Q: The target is the cyclophilin-like domain-containing protein from Enterococcus rotai. The residue that stands out in its binding site is a glutamate on a strand, with greasy and aromatic side chains close by. What does the starting nanobody put against it?
Target sequence: MNGIIENKRFHIELTPNSATKKMREHLPLNIRMADLNGNEKYAYLLEHLPTQREQVRRIEKGDVMLFGSNCLVIFYQTFSTNYSYTKIGKIKEVEQLDFMLETDAVNVLLTP
Starting binder sequence: QVQLVESGGGLVQAGGTLKLSCAASGSISSLNLLAWYRQAPGKQRELVASITSSDRTLYADSVKGRFTISKDNAENTLYLRMNSLKPEDTAVYYCKAVKKTEYAINEYWGQGTQVTVSS

Computed backbone of the complex, before any changes:
Amino acid sequence: MNGIIENKRFHIELTPNSATKKMREHLPLNIRMADLNGNEKYAYLLEHLPTQREQVRRIEKGDVMLFGSNCLVIFYQTFSTNYSYTKIGKIKEVEQLDFMLETDAVNVLLTP
Amino acid sequence: QVQLVESGGGLVQAGGTLKLSCAASGSISSLNLLAWYRQAPGKQRELVASITSSDRTLYADSVKGRFTISKDNAENTLYLRMNSLKPEDTAVYYCKAVKKTEYAINEYWGQGTQVTVSS
Repeated sequence: MNGIIENKRFHIELTPNSATKKMREHLPLNIRMADLNGNEKYAYLLEHLPTQREQVRRIEKGDVMLFGSNCLVIFYQTFSTNYSYTKIGKIKEVEQLDFMLETDAVNVLLTP
Repeated sequence: QVQLVESGGGLVQAGGTLKLSCAASGSISSLNLLAWYRQAPGKQRELVASITSSDRTLYADSVKGRFTISKDNAENTLYLRMNSLKPEDTAVYYCKAVKKTEYAINEYWGQGTQVTVSS
């Protein structure tokens, strides 16, 4: 899956599961993601996705997760968590994510 | 459910100072993010400043060095101290809170307070 975040191009390696299978049917997605905690951007999807929630314990920079059934999350910091997520994928170009530290919201276009 | 009520807006001359307050109906120590946004007529709502639960702050470039965000956990209140006000700071100012629960990220907004800066 491909992404454009603001004017930066990213490649997202999808986790094979029912959530990502369903999410691909809704591409392209044009969403505005808000900041939380200075370590993640989130957006609510119009559709609920199938969930396979698990305790990941450690978030890594570049992780893409589903929180609940309709909240897409992109993490731009590495940290420990007790929250559960459905895995969606991982951004390959993690070194290019640091601009998110200095932004409130970002526009994201996700495409096949 | 978090209710937010802003106060402290008004009319002020350019170069003046205002202090905005946002009272929360519950404990702000449990909130992941508190923020001030503003919206001028005909413009999109924009971030002014934010503060995390760990006191990390972020400011819009247009307000850096003039505005200060702070919070008081004991009073459950978010503040915005605005110094050296300019006519372009004229807007409705909104308080925002964000709370992450086990299953959702919830956003709460106040109704806003008007700030008008005369030249």

A: A lysine. The target's Glu40 forms a salt bridge with the binder's Lys100, in CDR3, which also packs on the target's Leu36, Phe67 and Tyr83 and hydrogen-bonds to Tyr83 and Tyr85. Nearby in CDR3, Ile105 packs on target Leu36, Tyr42 and Phe67. CDR1 and CDR2 cover the loop around target Asn37, and the framework residues Tyr37 and Leu47 meet target Asp104. Both chains are numbered straight through, so binder numbers may differ from standard antibody schemes. The structures are computed, and so is every gain, loss or tie described here; none is a measurement. Whether any of these designs really binds is unknown.

Q: Start with a mutant carrying L58Y, A104S and N106V. In the baseline, binder Leu58, in CDR2, packs on target Glu102. In CDR3, Ala104 only grazes target Tyr44 and Phe67, and Asn106 has no steady contact. Will these substitutions let the binder engage the target more strongly?

A: No, less strongly, by prediction, so the baseline stays as it is. The model doesn't settle on a pose that can be trusted, so the new contacts can't be read and the cause stays open among the three substitutions.

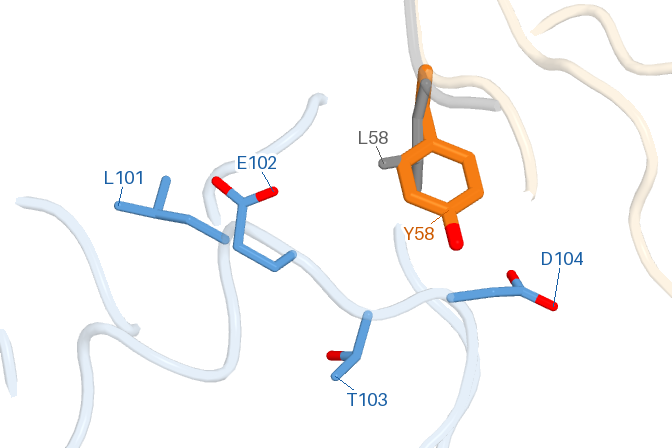
Close-up of L58Y near target residues Leu101, Glu102, Thr103 and Asp104, with the old side chain in gray, the new one in orange and the target's residues in blue. In every panel, a dashed line is a polar contact in that particular model; the description keeps to bonds found in a majority of the models.

Q: Next, L33I with E107D. Binder Leu33, in CDR1, just brushes target Asp35, while Glu107, in CDR3, hydrogen-bonds to target Tyr42 and packs on it. What does this pair do to the binder's affinity for the target?

A: It lowers it, according to the prediction, and the baseline is kept. Ile33 now packs on target Leu36. Asp107 keeps the hydrogen bond to Tyr42 but loses the packing, perhaps because aspartate is one carbon shorter than glutamate. The two changes came together, so neither can be blamed alone.

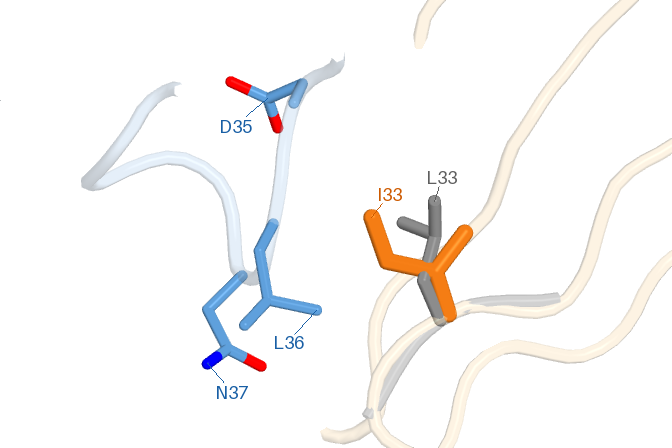
Close-up of L33I near target residues Asp35, Leu36 and Asn37.

Q: Now two central CDR3 residues, K100Y and I105V. Lys100 has the salt bridge to target Glu40 and the contacts around it; Ile105 packs on target Leu36, Tyr42 and Phe67, and its backbone hydrogen-bonds to Tyr44. Could you tell me how binding shifts, if at all, in this mutant?

A: It shifts sharply downward in the prediction, and the baseline holds. No reliable pose emerges, so there are no new contacts to compare. One likely factor is that tyrosine has no positive charge to offer Glu40, though I105V may contribute too.

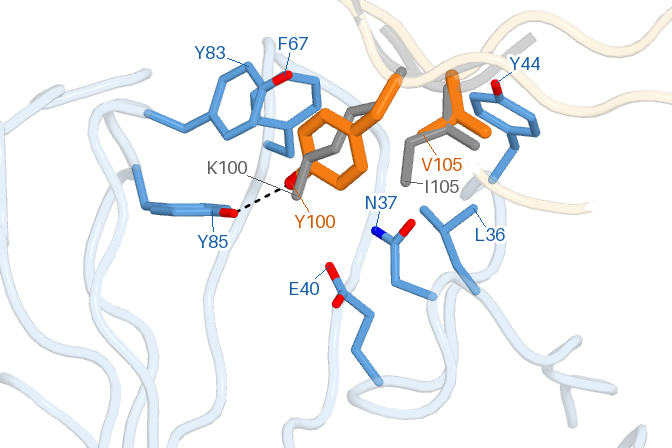
Close-up of K100Y and I105V near target residues Leu36, Asn37, Glu40, Tyr44, Phe67, Tyr83 and Tyr85.

Q: Take S54R, K96R and Y103E. Ser54, in CDR2, has no steady contact. In CDR3, Lys96 grazes target Tyr42 and Tyr103 packs on target Arg53. Will this mutant engage the target more strongly?

A: No, about as strongly, the model predicts, and the baseline is not replaced. Arg96 gains a hydrogen bond to target Tyr42, Arg54 still finds no steady partner, and Glu103 leaves Arg53 to graze Phe67. The gain at 96 and the loss at 103 may roughly cancel.

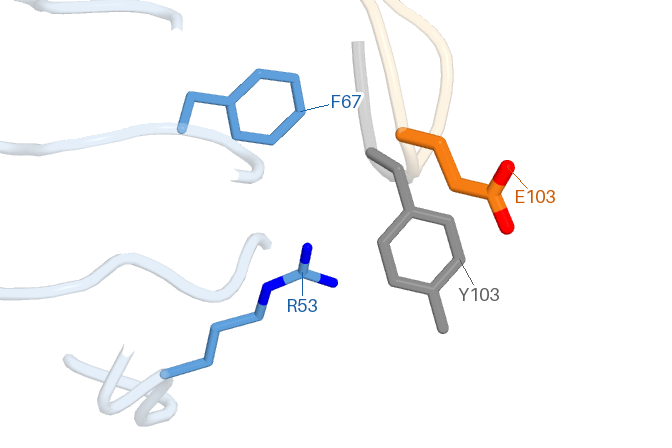
Close-up of Y103E near target residues Arg53 and Phe67.

Q: Keep S54R and Y103E, but pair them with R56K instead. In the baseline, the side chain of binder Arg56, in CDR2, hydrogen-bonds to the backbone of target Gly38; Ser54 is free and Tyr103 packs on Arg53, as before. What does this do to affinity?

A: Nothing meaningful; predicted affinity holds steady, and so does the baseline. Glu103 now forms a salt bridge with target Arg53, and the Arg54 side chain hydrogen-bonds to the backbone of target Asn37. Lys56 loses the bond to Gly38 and only skims Gly38 and Leu101. Again, gains and losses may offset each other.

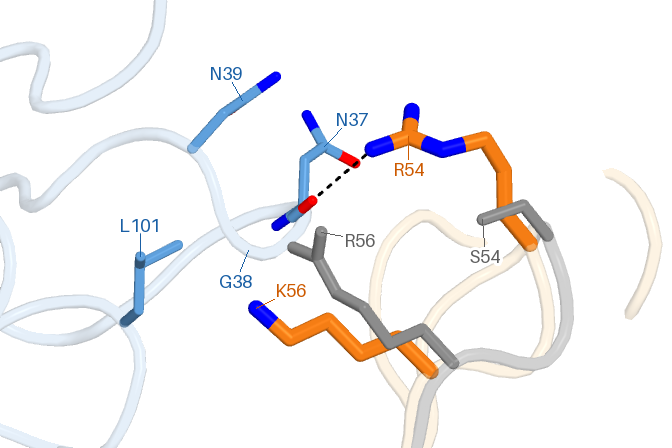
Close-up of R56K and S54R near target residues Asn37, Gly38, Asn39 and Leu101.

Q: Consider L58P with V98L. Leu58 packs on target Glu102, and Val98, in CDR3, packs on target Leu36. How does binding shift, if at all?

A: It is predicted to shift downward, leaving the baseline in place. Pro58 has no steady contact, while Leu98 still packs on Leu36. Elsewhere in CDR2, Thr52 now packs on target Gly38, and Ser53 hydrogen-bonds to Asn37 and packs on it. Losing the contact at 58 may matter more than those gains, but V98L changed as well.

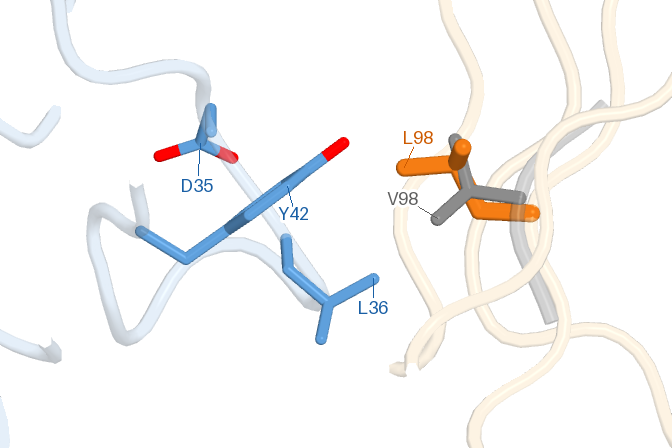
Close-up of V98L near target residues Asp35, Leu36 and Tyr42.

Q: What about a larger ring at the same CDR2 position: L58F, together with Y103Q? Leu58 packs on Glu102 and Tyr103 on Arg53, both on the target. Will the binder engage more strongly?

A: No, less strongly, in the model's estimate; the baseline remains. Yet Phe58 packs on target Glu102, Thr103 and Asp104, and Gln103 hydrogen-bonds to Arg53. These contacts don't explain the drop. They do show that touching more of the target need not mean better predicted binding.

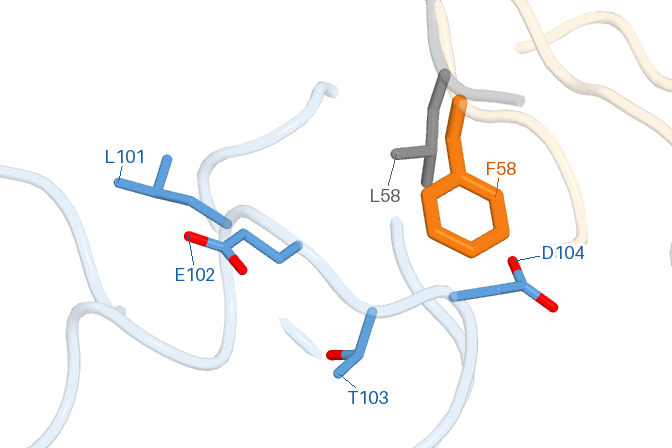
Close-up of L58F near target residues Leu101, Glu102, Thr103 and Asp104.

Q: Try N32Y and L58I. Binder Asn32, in CDR1, packs on target Leu36 and Asn37 and hydrogen-bonds to Asn37; Leu58 packs on Glu102. What happens to affinity?

A: The prediction lowers it, and the baseline stands. The whole pose moves. Tyr32 packs on target Tyr83, Ile58 just grazes Asn37, and Leu33 and Lys96 pick up contacts with Asn37 and the backbone of Asp35. In exchange, Tyr37 and Leu47 lose target Asp104, and Thr52 loses Asn37. Tyrosine is much bulkier than asparagine, which may be why the old pose no longer suits.

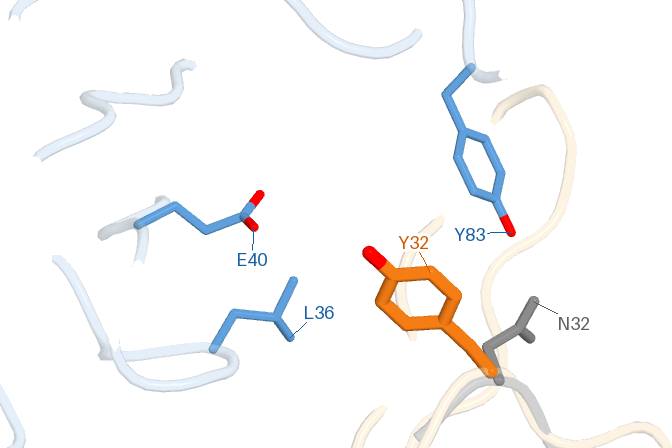
Close-up of N32Y, with the old binder laid onto the new pose, near target residues Leu36, Glu40 and Tyr83.

Q: Return to S54R and Y103E, this time with T101E. Thr101, in CDR3, grazes target Phe67 and Tyr83; Ser54 is free, and Tyr103 packs on Arg53. How does binding shift, if at all?

A: It shifts upward, by prediction, and this mutant becomes the new baseline, carrying Arg54, Glu101 and Glu103. Glu103 forms a salt bridge with target Arg53, as opposite charges would favor. That bridge also appeared in the R56K mutant, which came out level, so it can't be the whole story. T101E is the new ingredient, but Glu101 still only grazes Phe67 and Tyr83, so its role is unexplained.

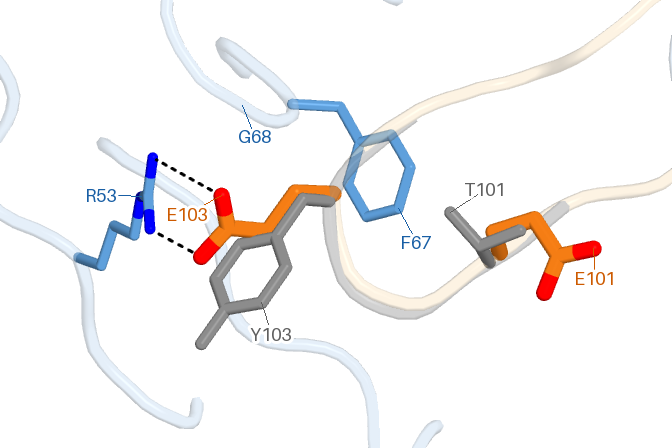
Close-up of Y103E and T101E near target residues Arg53, Phe67 and Gly68.

Q: On that baseline, L34M and V98A. Leu34, in CDR1, has no steady contact, and Val98 packs on target Leu36. Will this mutant engage the target more strongly?

A: Yes, more strongly, the prediction says, and both substitutions join the baseline. Met34 still has no steady contact, and Ala98 merely grazes target Leu36 and Tyr42. A smaller side chain at 98 may ease crowding there, though the contribution of L34M can't be separated.

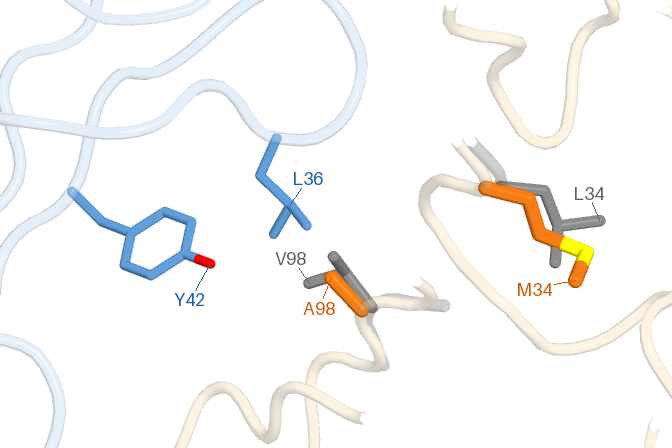
Close-up of V98A and L34M near target residues Leu36 and Tyr42.

Q: Now N32T, L58F and A104L. Asn32 packs on target Leu36 and Asn37 and hydrogen-bonds to Asn37. Leu58 now packs on Glu102, Thr103 and Asp104, and Ala104 grazes Tyr44 and Phe67. What does the trio do to affinity?

A: It lowers it greatly, in the prediction, so the baseline is unchanged. Thr32 keeps the hydrogen bond but not the packing, Phe58 has no steady contact, and Leu104 grazes the same residues as alanine did. Lys100 also stops packing on Leu36. Lost nonpolar contact around Leu36 is a plausible reason, shared among the substitutions.

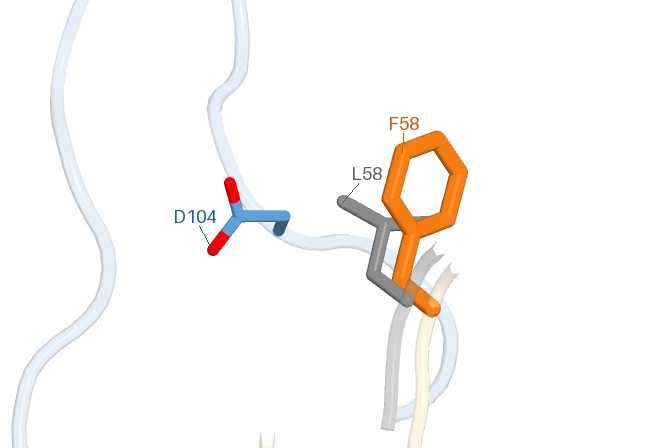
Close-up of L58F, with the old binder laid onto the new pose, near target residue Asp104.

Q: A milder-looking pair: T52S and E107D. Thr52, in CDR2, packs on target Asn37; Glu107 hydrogen-bonds to Tyr42 and packs on it. How does binding shift, if at all?

A: Downward, the model expects, and the baseline stays. Ser52 still packs on Asn37, and Ser53 gains a hydrogen bond to it. Asp107 keeps its hydrogen bond to Tyr42 but loses the packing, which its shorter side chain may explain. T52S could still share the blame.

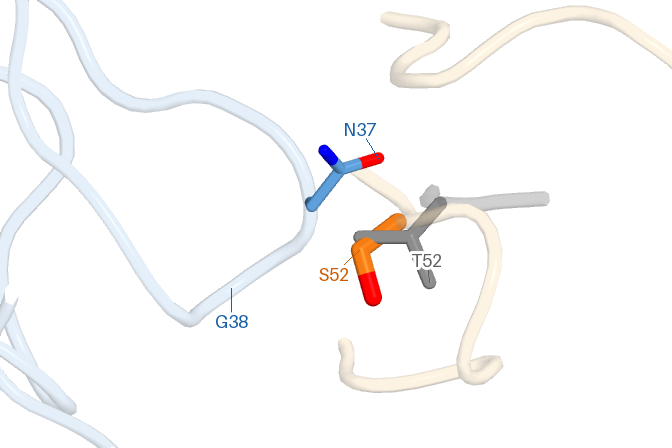
Close-up of T52S near target residues Asn37 and Gly38.

Q: Consider L58A, K96Q and K100R. Leu58 packs on target Glu102, Thr103 and Asp104; Lys96 grazes Ala34 and Tyr42; Lys100 has its salt bridge to Glu40 and the surrounding contacts. Will the binder engage more strongly?

A: No, far less strongly, by prediction, and the baseline is retained. There is no dependable pose to read. Arginine keeps the positive charge but is bulkier than lysine, so it may not fit the same space beside Glu40. The other two substitutions remain possible causes.

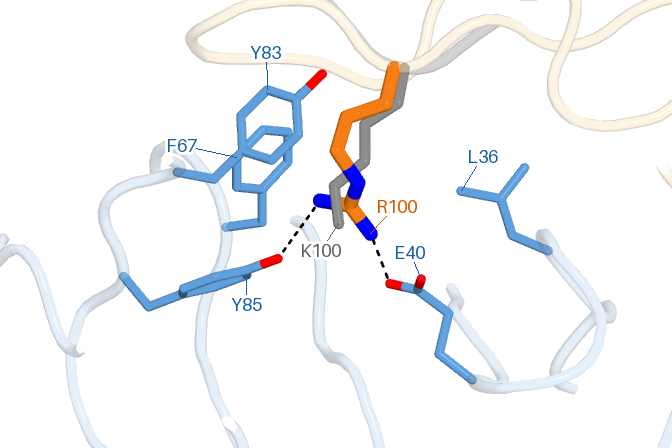
Close-up of K100R near target residues Leu36, Glu40, Phe67, Tyr83 and Tyr85.

Q: Next, R56L, I105G and E107D. Arg56 now only grazes target Gly38 and Leu101. Ile105 packs on Leu36, Tyr42 and Phe67, with a backbone hydrogen bond to Tyr44, and Glu107 binds Tyr42. What does this do to affinity?

A: Predicted affinity falls steeply, and the baseline survives. The pose is too uncertain to give contacts. Glycine has no side chain to pack on Leu36, Tyr42 and Phe67, which probably hurts, but the three changes can't be untangled.

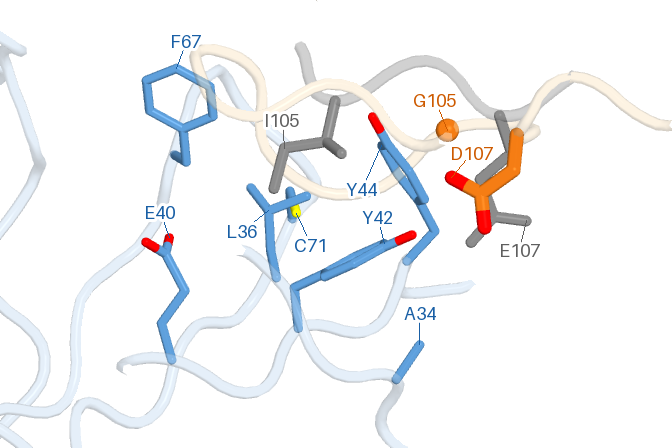
Close-up of I105G and E107D, with the mutant laid onto the earlier design's pose, near target residues Ala34, Leu36, Glu40, Tyr42, Tyr44, Phe67 and Cys71.

Q: Take L33G, R56K and K96R. Leu33 grazes target Asp35 and Leu36, Arg56 grazes Gly38 and Leu101, and Lys96 grazes Ala34 and Tyr42. How does binding shift, if at all?

A: It shifts strongly upward in the prediction, and all three substitutions enter the baseline. The backbone of Gly33 hydrogen-bonds to target Asn37, Arg96 hydrogen-bonds to Tyr42, and Lys56 only grazes Leu101. Ser53 also gains hydrogen bonds to Asn37, and Tyr37 packs on Asp104, while Asn32 loses its hydrogen bond to Asn37. With no side chain in the way, glycine may let the CDR1 backbone approach Asn37. R56K and K96R each appeared earlier in mutants that came out level, but that was on another baseline.

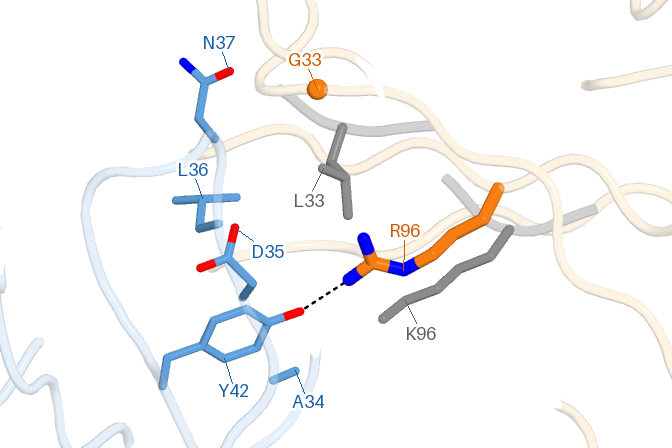
Close-up of K96R and L33G near target residues Ala34, Asp35, Leu36, Asn37 and Tyr42.

Q: Now N32R, G33R and R54I. Asn32 packs on target Leu36 and Asn37, and the Gly33 backbone hydrogen-bonds to Asn37. The Arg54 side chain hydrogen-bonds to the backbone of Asn37 and to Asn39. Will this mutant engage the target more strongly?

A: No, much less strongly, the model predicts, and the baseline holds. Arg32 keeps the packing and adds a hydrogen bond to target Tyr83, Arg33 forms a salt bridge with Asp104, and Leu58 packs on Asp104. Ile54 has no steady contact, since its hydrocarbon side chain can't hydrogen-bond. Bonds from Gly33, Ser53 and Arg96 go too, as does Tyr37's packing on Asp104. These losses may outweigh the new salt bridge.

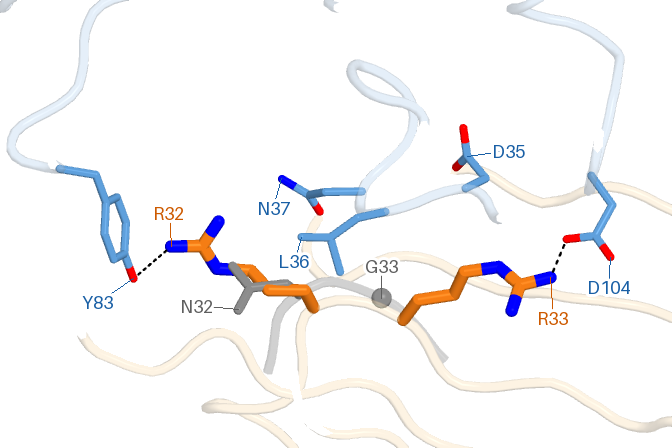
Close-up of N32R and G33R near target residues Asp35, Leu36, Asn37, Tyr83 and Asp104.

Q: Try L58F, I105Y and E107D. Leu58 packs on target Glu102 and Thr103, Ile105 on Leu36, Tyr42 and Phe67, and Glu107 on Tyr42, with a hydrogen bond. What happens to affinity?

A: It drops by a wide margin in the prediction, and the baseline is kept. Tyr105 actually gains contacts, packing also on target Glu40 and Val73 and hydrogen-bonding to Glu40 and Tyr85, and the Arg96 side chain reaches the backbone of Asp35. Phe58 keeps only Glu102, and Asp107 loses its packing. The contacts don't account for so large a fall.

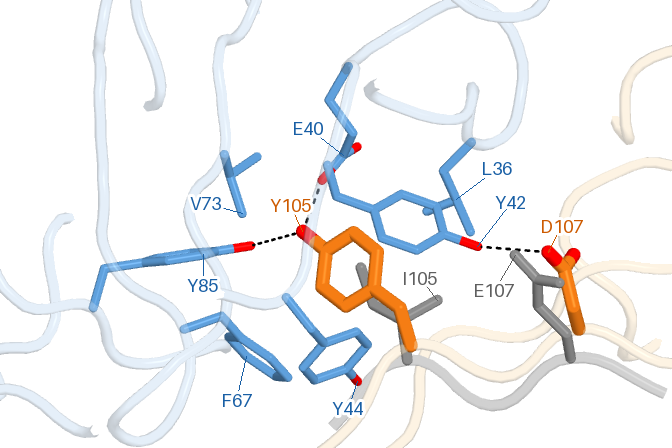
Close-up of I105Y and E107D near target residues Leu36, Glu40, Tyr42, Tyr44, Phe67, Val73 and Tyr85.

Q: What of R96Y and E101I? Arg96 hydrogen-bonds to target Tyr42, and Glu101 grazes Phe67 and Tyr83. How does binding shift, if at all?

A: Far downward, by prediction, so the baseline stays put. Tyr96 still hydrogen-bonds to Tyr42, and Ile101 grazes the same residues as before. Asn32 regains a hydrogen bond to Asn37, but Ser53 loses its own, and Tyr37 no longer packs on Asp104. Both substitutions remove a charge, which may matter, but the direct contacts hardly show why.

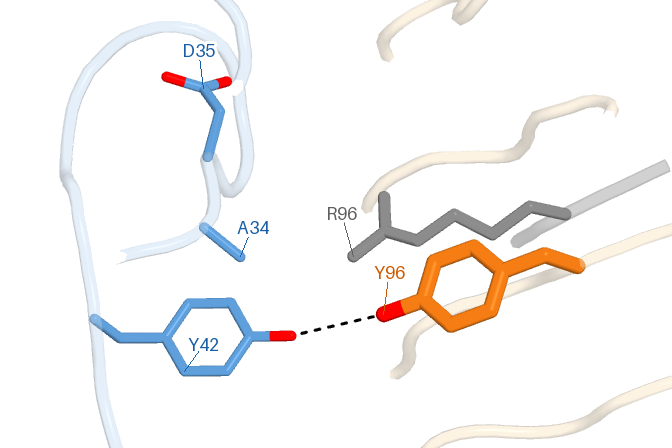
Close-up of R96Y near target residues Ala34, Asp35 and Tyr42.

Q: And T52N with I105V? Thr52 packs on target Asn37; Ile105 packs on Leu36, Tyr42 and Phe67, with its backbone bonded to Tyr44. Will the binder engage more strongly?

A: No, less strongly, in the prediction, and the baseline is unchanged. Asn52 and Val105 keep all of those contacts, and the backbones of Asn32 and target Asn37 gain a hydrogen bond. Valine is one carbon smaller than isoleucine, so it may fill the space less well, but the contact list alone doesn't show a loss.

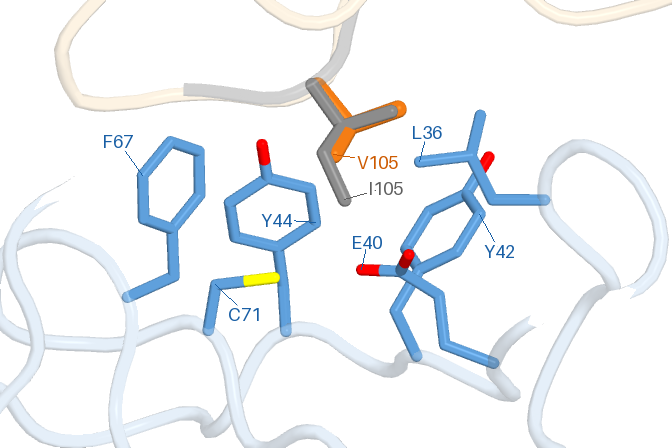
Close-up of I105V near target residues Leu36, Glu40, Tyr42, Tyr44, Phe67 and Cys71.

Q: Which design is the overall best, then?

A: The mutant that brought in L33G, R56K and K96R, on top of S54R, T101E, Y103E, L34M and V98A. It is predicted to bind far more strongly than the starting design.
Best design sequence: QVQLVESGGGLVQAGGTLKLSCAASGSISSLNGMAWYRQAPGKQRELVASITSRDKTLYADSVKGRFTISKDNAENTLYLRMNSLKPEDTAVYYCRAAKKEEEAINEYWGQGTQVTVSS

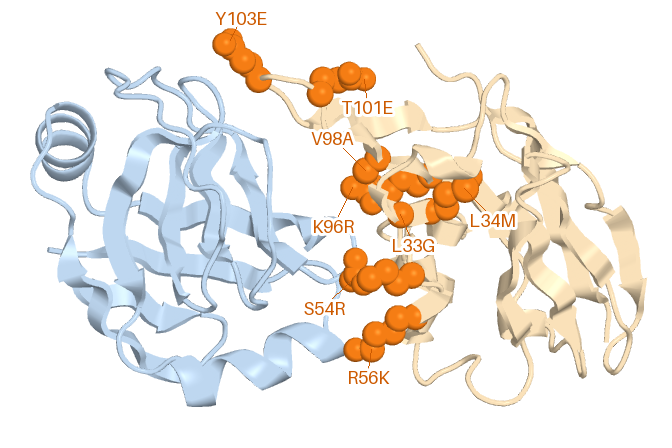
The whole complex, with the target in pale blue, the binder in pale orange and the side chains that differ from the start as orange spheres.

Q: What does this target want from a binder?

A: The predictions favor a lysine at binder position 100, facing target Glu40 among Leu36, Phe67, Tyr83 and Tyr85; mutants with tyrosine or arginine there fell far. They favor isoleucine at 105, against Leu36, Tyr42 and Phe67, since valine, glycine and tyrosine all came in weaker mutants. Glutamate at 107 looks better than aspartate, whose mutants all fell, though never with that change alone.

Around target Asn37, they favor glycine at 33, asparagine at 32, threonine at 52 and a hydrogen-bonding arginine at 54. Bulk or charge at 32 and 33 is best avoided, even when it makes a new salt bridge. A small alanine at 98 suits the space by Leu36. Arginine at 96 can bond to Tyr42, and glutamate at 103 can pair with Arg53; glutamate at 101 came with a gain that its contacts don't explain. Leucine at 58 outlasted every replacement, always in mixed company.

Most of these substitutions were tried in groups, so each preference is a lead to test singly. The broader lesson is to protect the central lysine and isoleucine, keep CDR1 slim beside Asn37, and not mistake added contacts for better binding.